Interviewer: The target is a host attachment protein from Acidithiobacillaceae: MGAKTWILVANGSSAKLYQRHTSLQMPEYLRAWSHEDSRKHAADLIADSAAGRSQQSFAHGARPAIEPQSSAKENEKQDFAAELGSFLNEERKQGAFEALILVASPEFLGLLREALDHPSQASLTLSVAKDYTHASAEELLRHINEHQEKP

The starting design is a 64-residue minibinder: NPPVPKGMTRYELLKDQYDWTLSAMRALIPYIVEEGSEEALAQFNRLAVRFDRLRAEIEAEEAQ

Structure prediction before any mutation:
């Protein structure tokens, strides 16, 4: 009866997943993601040179053939969106949720929507083009409710 | 029981879950005290158990 709604709150480097059930006042925190490998990798190289040795002995694959160095951050965002989309597509197939809400920075929201398969896109009931990854429980609910109450 | 995300420590994940849980508990208080909501009280009590477990796990991480 009460549909399980998943709320994914994301930006280009982090995401949090919540589950909302209509019988409960507050969403439940399910999972988090962080995608800062390229920034961390560069910082690790600098820090390892100053303080010791690198854990990384070999990177798989060369630099992306598609983009110059200025596009590395765009590739990280695309990879992250693909990871999140694959997760959502798989969980929808297993019946984990019936409705989906996406809350993400404007550019990343577009990437997320493109990463969803057609059935998962059909489950999407609300999109909010805001980066609320730092919102408290009360703030997140207020923003979602405002979008659902005001056309 | 999901794995700790890449680029995040277990401590950071626990702290984030702790902060959310506390925020949710605080937001339920007016519904309990002012409106007498039994549903909000039940959710609050569930969150309180989780809050205590998260606090204990965070303290264990800090001792390491």
């Amino acid at each position: 009866m009460g549909a399980k709604t998943w709320i994914l709150v994301a930006n280009g480097s982090s995401a949090k997943l919540y589950q909302r059930h209509t019988s409960l006042q507050m969403p439940e925190y399910l999972r988090a993601w962080s995608h800062e490998d390229s920034r961390k990798h560069a910082a690790d190289l600098i820090a390892d040179s100053a303080a010791g040795r690198s854990q990384q002995s070999f990177a798989h694959g060369a630099r992306p053939a598609i983009e110059p160095q200025s596009s590395a951050k765009e590739n990280e965002k695309q990879d992250f969106a693909a990871e999140l989309g694959s997760f959502l597509n798989e969980e929808r197939k297993q019946g984990a949720f019936e409705a989906l809400i996406l809350v993400a920075s404007p550019e990343f929201l577009g990437l997320l929507r493109e990463a969803l398969d057609h059935p998962s896109q059909a489950s999407l009931t609300l999109s909010v083009a805001k980066d609320y990854t730092h919102a408290s429980a009360e703030e997140l609910l207020r923003h979602i409710n405002e979008h659902q109450e005001k056309p | 029981n999901p794995p700790v995300p890449k680029g995040m420590t277990r401590y950071e994940l626990l702290k984030d879950q702790y902060d959310w849980t506390l925020s949710a508990m605080r937001a339920l208080i007016p519904y309990i005290v002012e409106e007498g909501s039994e549903e909000a009280l039940a959710q609050f009590n569930r969150l309180a158990v989780r809050f205590d477990r998260l606090r204990a796990e965070i303290e264990a991480e800090e001792a390491q």

Where do they meet?

Designer: The binder's two helices and opening loop cover a target strand around Y29, the preceding loop around M26, and a helix tip at A137. Binder W20 sits among target Y18, P27, Y29 and A137, while binder D16 forms a salt bridge with target K16. All structures and binding effects here are computed, not measured.

Interviewer: Each trial mutates the template, the best binder so far. Would P5S, S23M and Y31R together make it stronger or weaker?

Designer: Weaker, by prediction. Originally, loop residue P5 rests on target A32 and W33, while in helix 1, S23 hydrogen-bonds to the target's A137 backbone and Y31 touches its Q25. The variant has no reliable pose, and the blame cannot be divided.

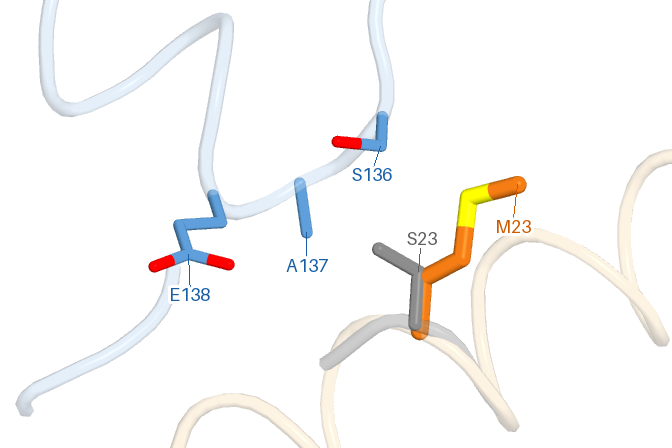
S23M overlaid on the earlier pose near target S136, A137 and E138, with the old side chain gray, the new orange and target residues blue. Dashes in these pictures mark polar contacts in a single prediction; the text follows the consensus of the predictions, so the two can differ.

Interviewer: Is A24G, in helix 1, enhancing, neutral or detrimental for affinity?

Designer: Detrimental, as modelled. Alanine's methyl group lies against target M26, and the glycine variant cannot be placed confidently. This template may need that contact or alanine's helix preference.

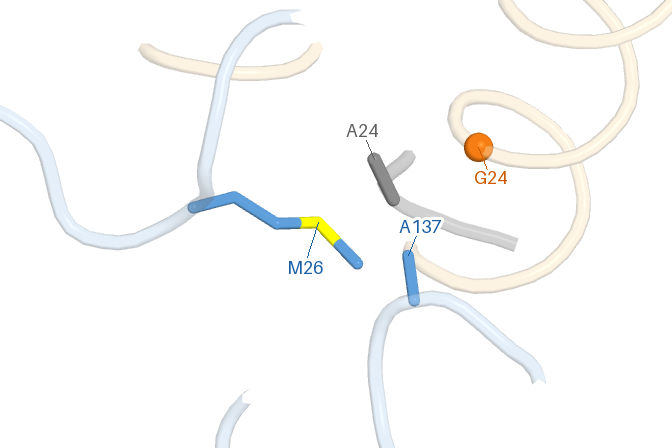
A24G beside target M26 and A137.

Interviewer: Choose a label for L28R: beneficial, detrimental or neutral.

Designer: Detrimental in the prediction. This helix 1 leucine covers target Q25 and M26. No dependable pose emerges with arginine, whose charge plausibly suits the methionine poorly.

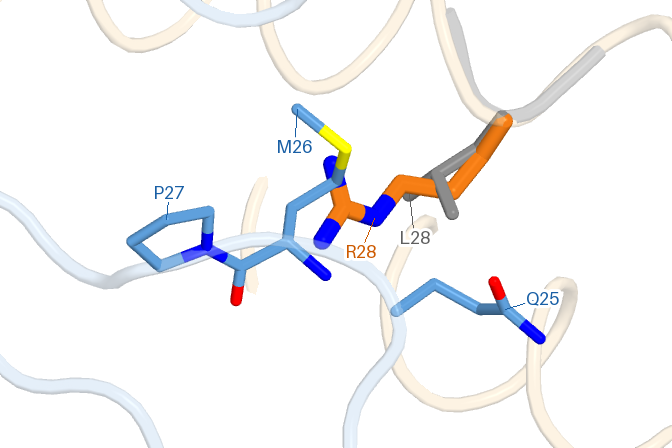
L28R overlaid on the earlier pose, with target Q25, M26 and P27.

Interviewer: With W20F and R50K, is the binder stronger or weaker?

Designer: Predicted stronger, so this becomes the template. Phenylalanine keeps most of tryptophan's neighbors, losing target L140 and adding target E28. In helix 2, lysine preserves arginine's hydrogen bond to the target's Y29 backbone. The smaller ring may fit better, but neither mutation is tested alone.

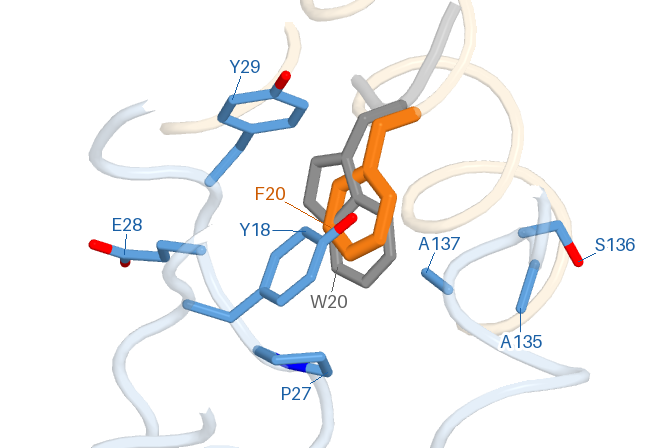
W20F among target Y18, P27, Y29 and A137.

Interviewer: How would you classify K50D's effect on affinity?

Designer: Strongly detrimental, as computed, with no trustworthy pose. Aspartate cannot donate lysine's hydrogen bond to the target's Y29 backbone, and nearby target E28 may repel it.

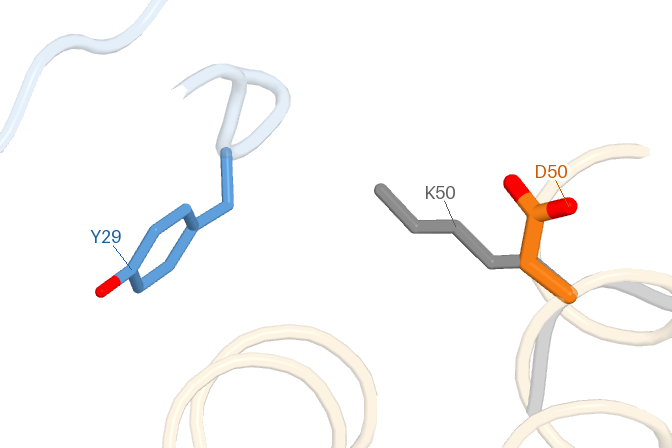
K50D overlaid on the earlier pose beside target Y29.

Interviewer: Which label fits D16H with Y31L?

Designer: Detrimental, by a large predicted margin. D16, in helix 1, pairs with target K16 and hydrogen-bonds to target Y29, while Y31 touches target Q25. Histidine lacks the charge for that salt bridge, a likely cost, though the pose is uncertain and Y31L may contribute.

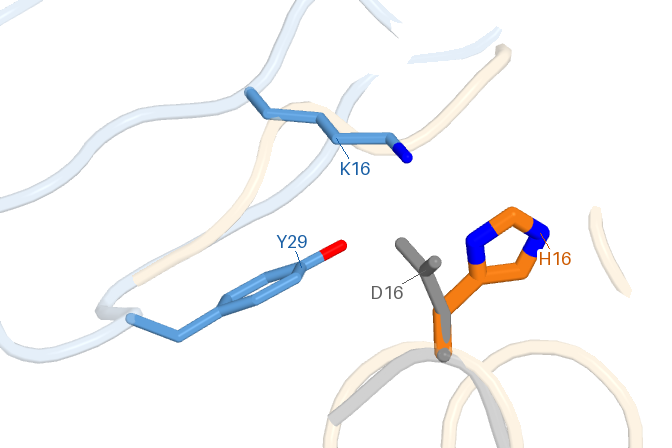
D16H overlaid on the earlier pose, with target K16 and Y29.

Interviewer: Would L13F give a stronger or weaker binder?

Designer: Much stronger in the model, and it joins the template. Leucine in helix 1 only grazes target Y29 and A32, whereas phenylalanine settles against both. Its broad ring probably fills space that leucine leaves open.

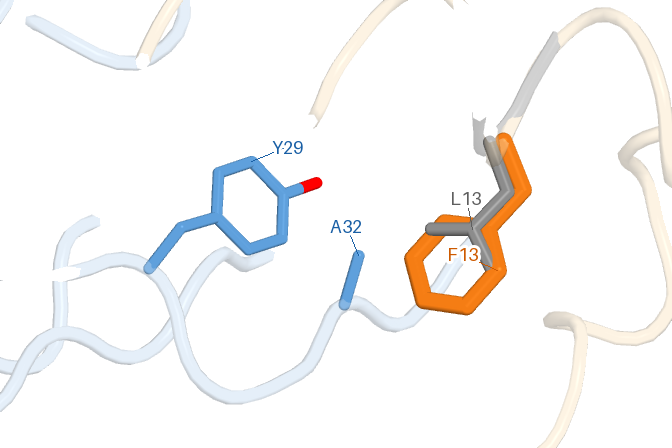
L13F beside target Y29 and A32.

Interviewer: Classify Y31N with K50W: enhancing, neutral or detrimental?

Designer: Severely detrimental to predicted affinity. Asparagine removes a ring near the target's M26 loop, and bulky tryptophan replaces the flexible amine that reaches its Y29 backbone. Either could matter, and no reliable pose distinguishes them.

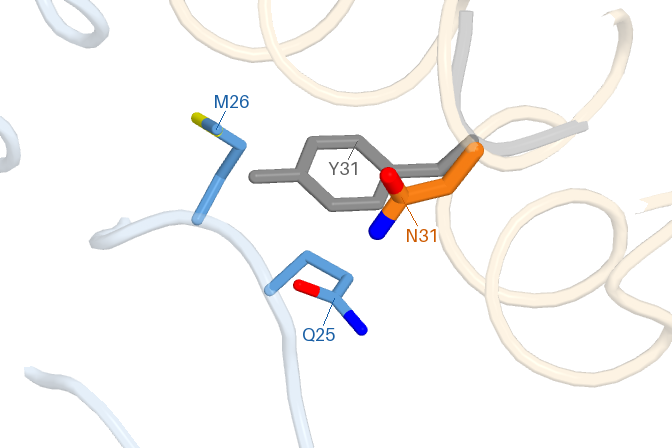
Y31N overlaid on the earlier pose near target Q25 and M26.

Interviewer: What label goes to K6Y with G7L, in the opening loop?

Designer: Detrimental, with a large computed loss. K6's salt bridge to target D37 gives way to tyrosine packing against target W33, H35 and F80, plus a backbone hydrogen bond with target S34. Position 7 makes little contact either way. The binder shifts, and although F13 gains target R31, P3 loses it, and P5 leaves target A32 and W33. The new contacts apparently cannot repay that disruption.

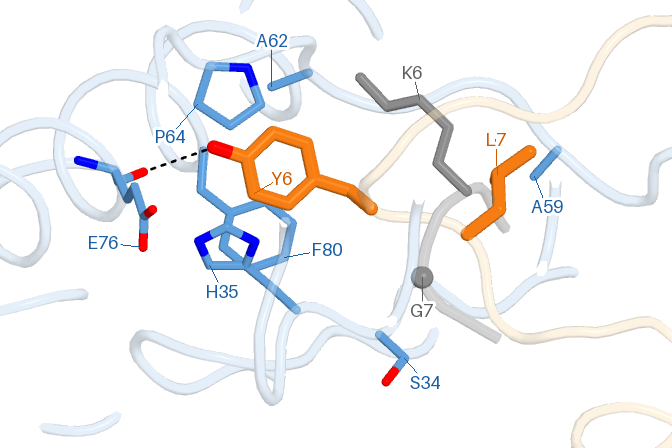
K6Y and G7L near target S34, H35 and F80, with the old binder overlaid on the new pose.

Interviewer: Stronger or weaker with A24G, I29V and F51L together?

Designer: Stronger, by prediction, and all three enter the template. Glycine only brushes target M26 and A137, and positions 29 and 51 have no lasting target contact before or after. Binder Q43 gains packing with target Q25, which binder L28 loses, and binder S23 lets go of target S136 and A137. These contacts don't explain the gain. Since A24G alone hurt an earlier template, its effect may depend on the surrounding sequence.

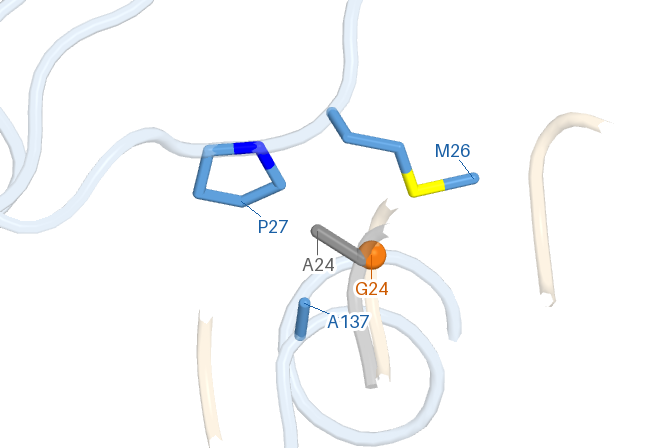
A24G with target M26, P27 and A137.

Interviewer: How do you classify P2L with F13M?

Designer: Highly detrimental to modelled affinity. Leucine loses proline's contact with target R31. Methionine leaves target Y29 and lies along target A32, W33 and S34. The binder moves, bringing F20 against target L140 but stripping contacts from P3 and P5. Both the ring and the proline may help keep the loop seated.

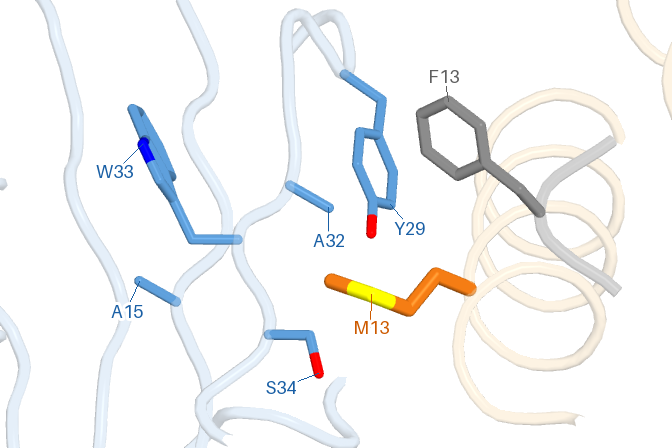
F13M among target Y29, A32, W33 and S34.

Interviewer: Beneficial, detrimental or neutral for Y31K alone?

Designer: Very detrimental, as predicted. Tyrosine now only skims target M26, and lysine makes no persistent contact. Binder K6 also loses its backbone hydrogen bond to target S34. The local contacts hardly explain so large a drop.

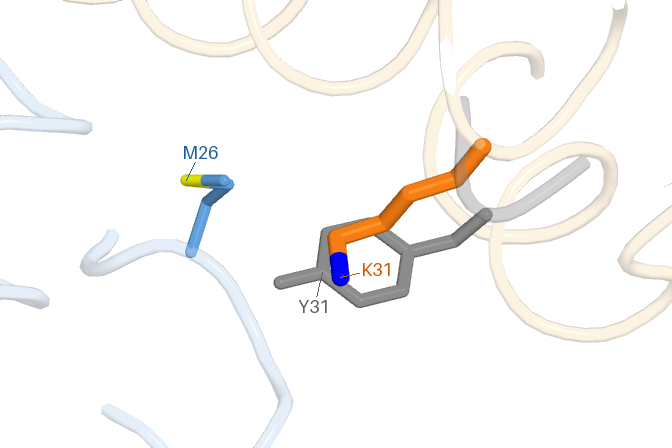
Y31K beside target M26.

Interviewer: Would E39D, in helix 2, strengthen or weaken binding?

Designer: Neither; the prediction is comparable, so the template stays. The shorter acid loses a hydrogen bond to target T22 and barely reaches target S23. Meanwhile, the binder's own S23 regains its bond to the target's A137 backbone, perhaps compensating.

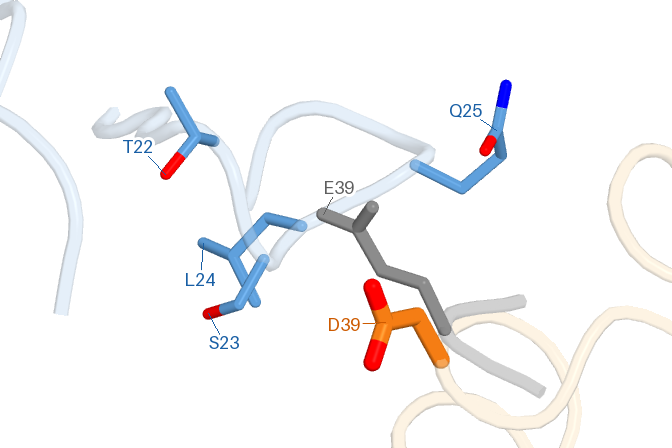
E39D near target T22, S23, L24 and Q25.

Interviewer: Is Q17M with L47W enhancing, neutral or detrimental?

Designer: Detrimental, as computed. Position 17, in helix 1, touches target Y29 either way. In helix 2, tryptophan extends leucine's contact with target E28 to target M26 and P27. Binder K50 gains a salt bridge to that glutamate, but Q43 and R46 lose their bonds to it, so the bulk may disturb a useful polar network.

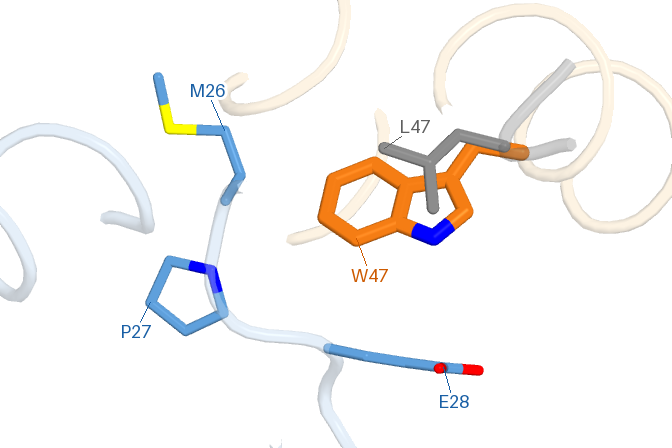
L47W beside target M26, P27 and E28.

Interviewer: Pick a label for F20Y, L28I and K50R.

Designer: Detrimental, and heavily so in the model. Tyrosine adds a hydrogen bond to the target's P27 backbone, isoleucine stays on its M26, and arginine trades its Y29 backbone for a salt bridge with its E28. Binder Q43 and L47 lose target E28, and binder A27 loses target M26. The new polar bonds seem not to cover those losses, though no single culprit is isolated.

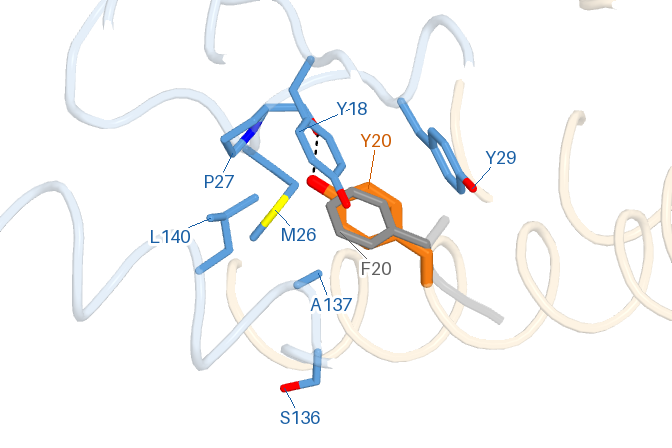
F20Y among target Y18, P27, Y29 and A137.

Interviewer: Would F20A bind more strongly or more weakly?

Designer: Far more weakly, by prediction, with no convincing pose. Phenylalanine spans target Y18, P27, Y29, S136 and A137, and a methyl group presumably leaves that space empty.

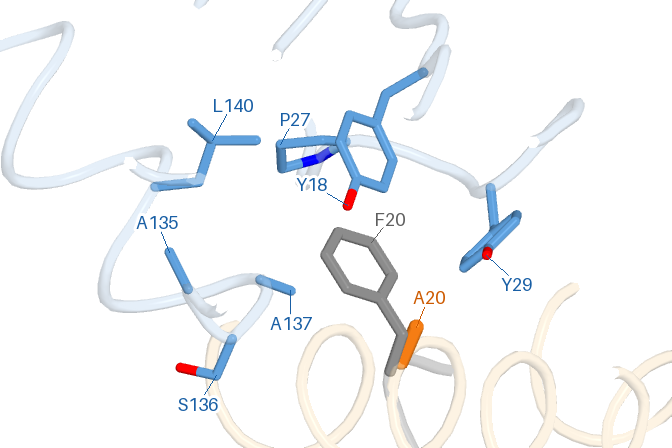
F20A overlaid on the earlier pose among target Y18, P27, Y29 and A137.

Interviewer: Which design is best overall?

Designer: The one carrying L13F, W20F, A24G, I29V, R50K and F51L, with a confidently modelled interface and far better predicted binding than the start: NPPVPKGMTRYEFLKDQYDFTLSGMRALVPYIVEEGSEEALAQFNRLAVKLDRLRAEIEAEEAQ

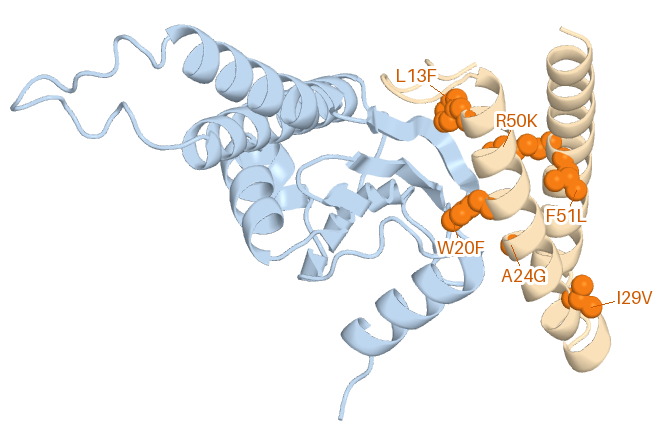
The final complex, with the target pale blue, the binder pale orange and side chains that differ from the start as orange spheres.

Interviewer: What does this target want from a binder?

Designer: The predictions favor aromatic rings around target Y29, with phenylalanine at binder positions 13 and 20. They favor an acid at 16 facing target K16, lysine at 50 reaching the target's Y29 backbone, and a nonpolar side chain at 28 against target M26. The best design also keeps Q43, R46 and L47 around target E28, and its loop prolines along target R31 to S34.

They disfavor alanine at binder position 20, aspartate at 50 and arginine at 28. Binder Y31 is worth keeping despite its faint contact, since every variant replacing it fares worse. Be wary of extra bulk in the opening loop or at 47, where variants gain contacts but give up established ones and lose predicted affinity.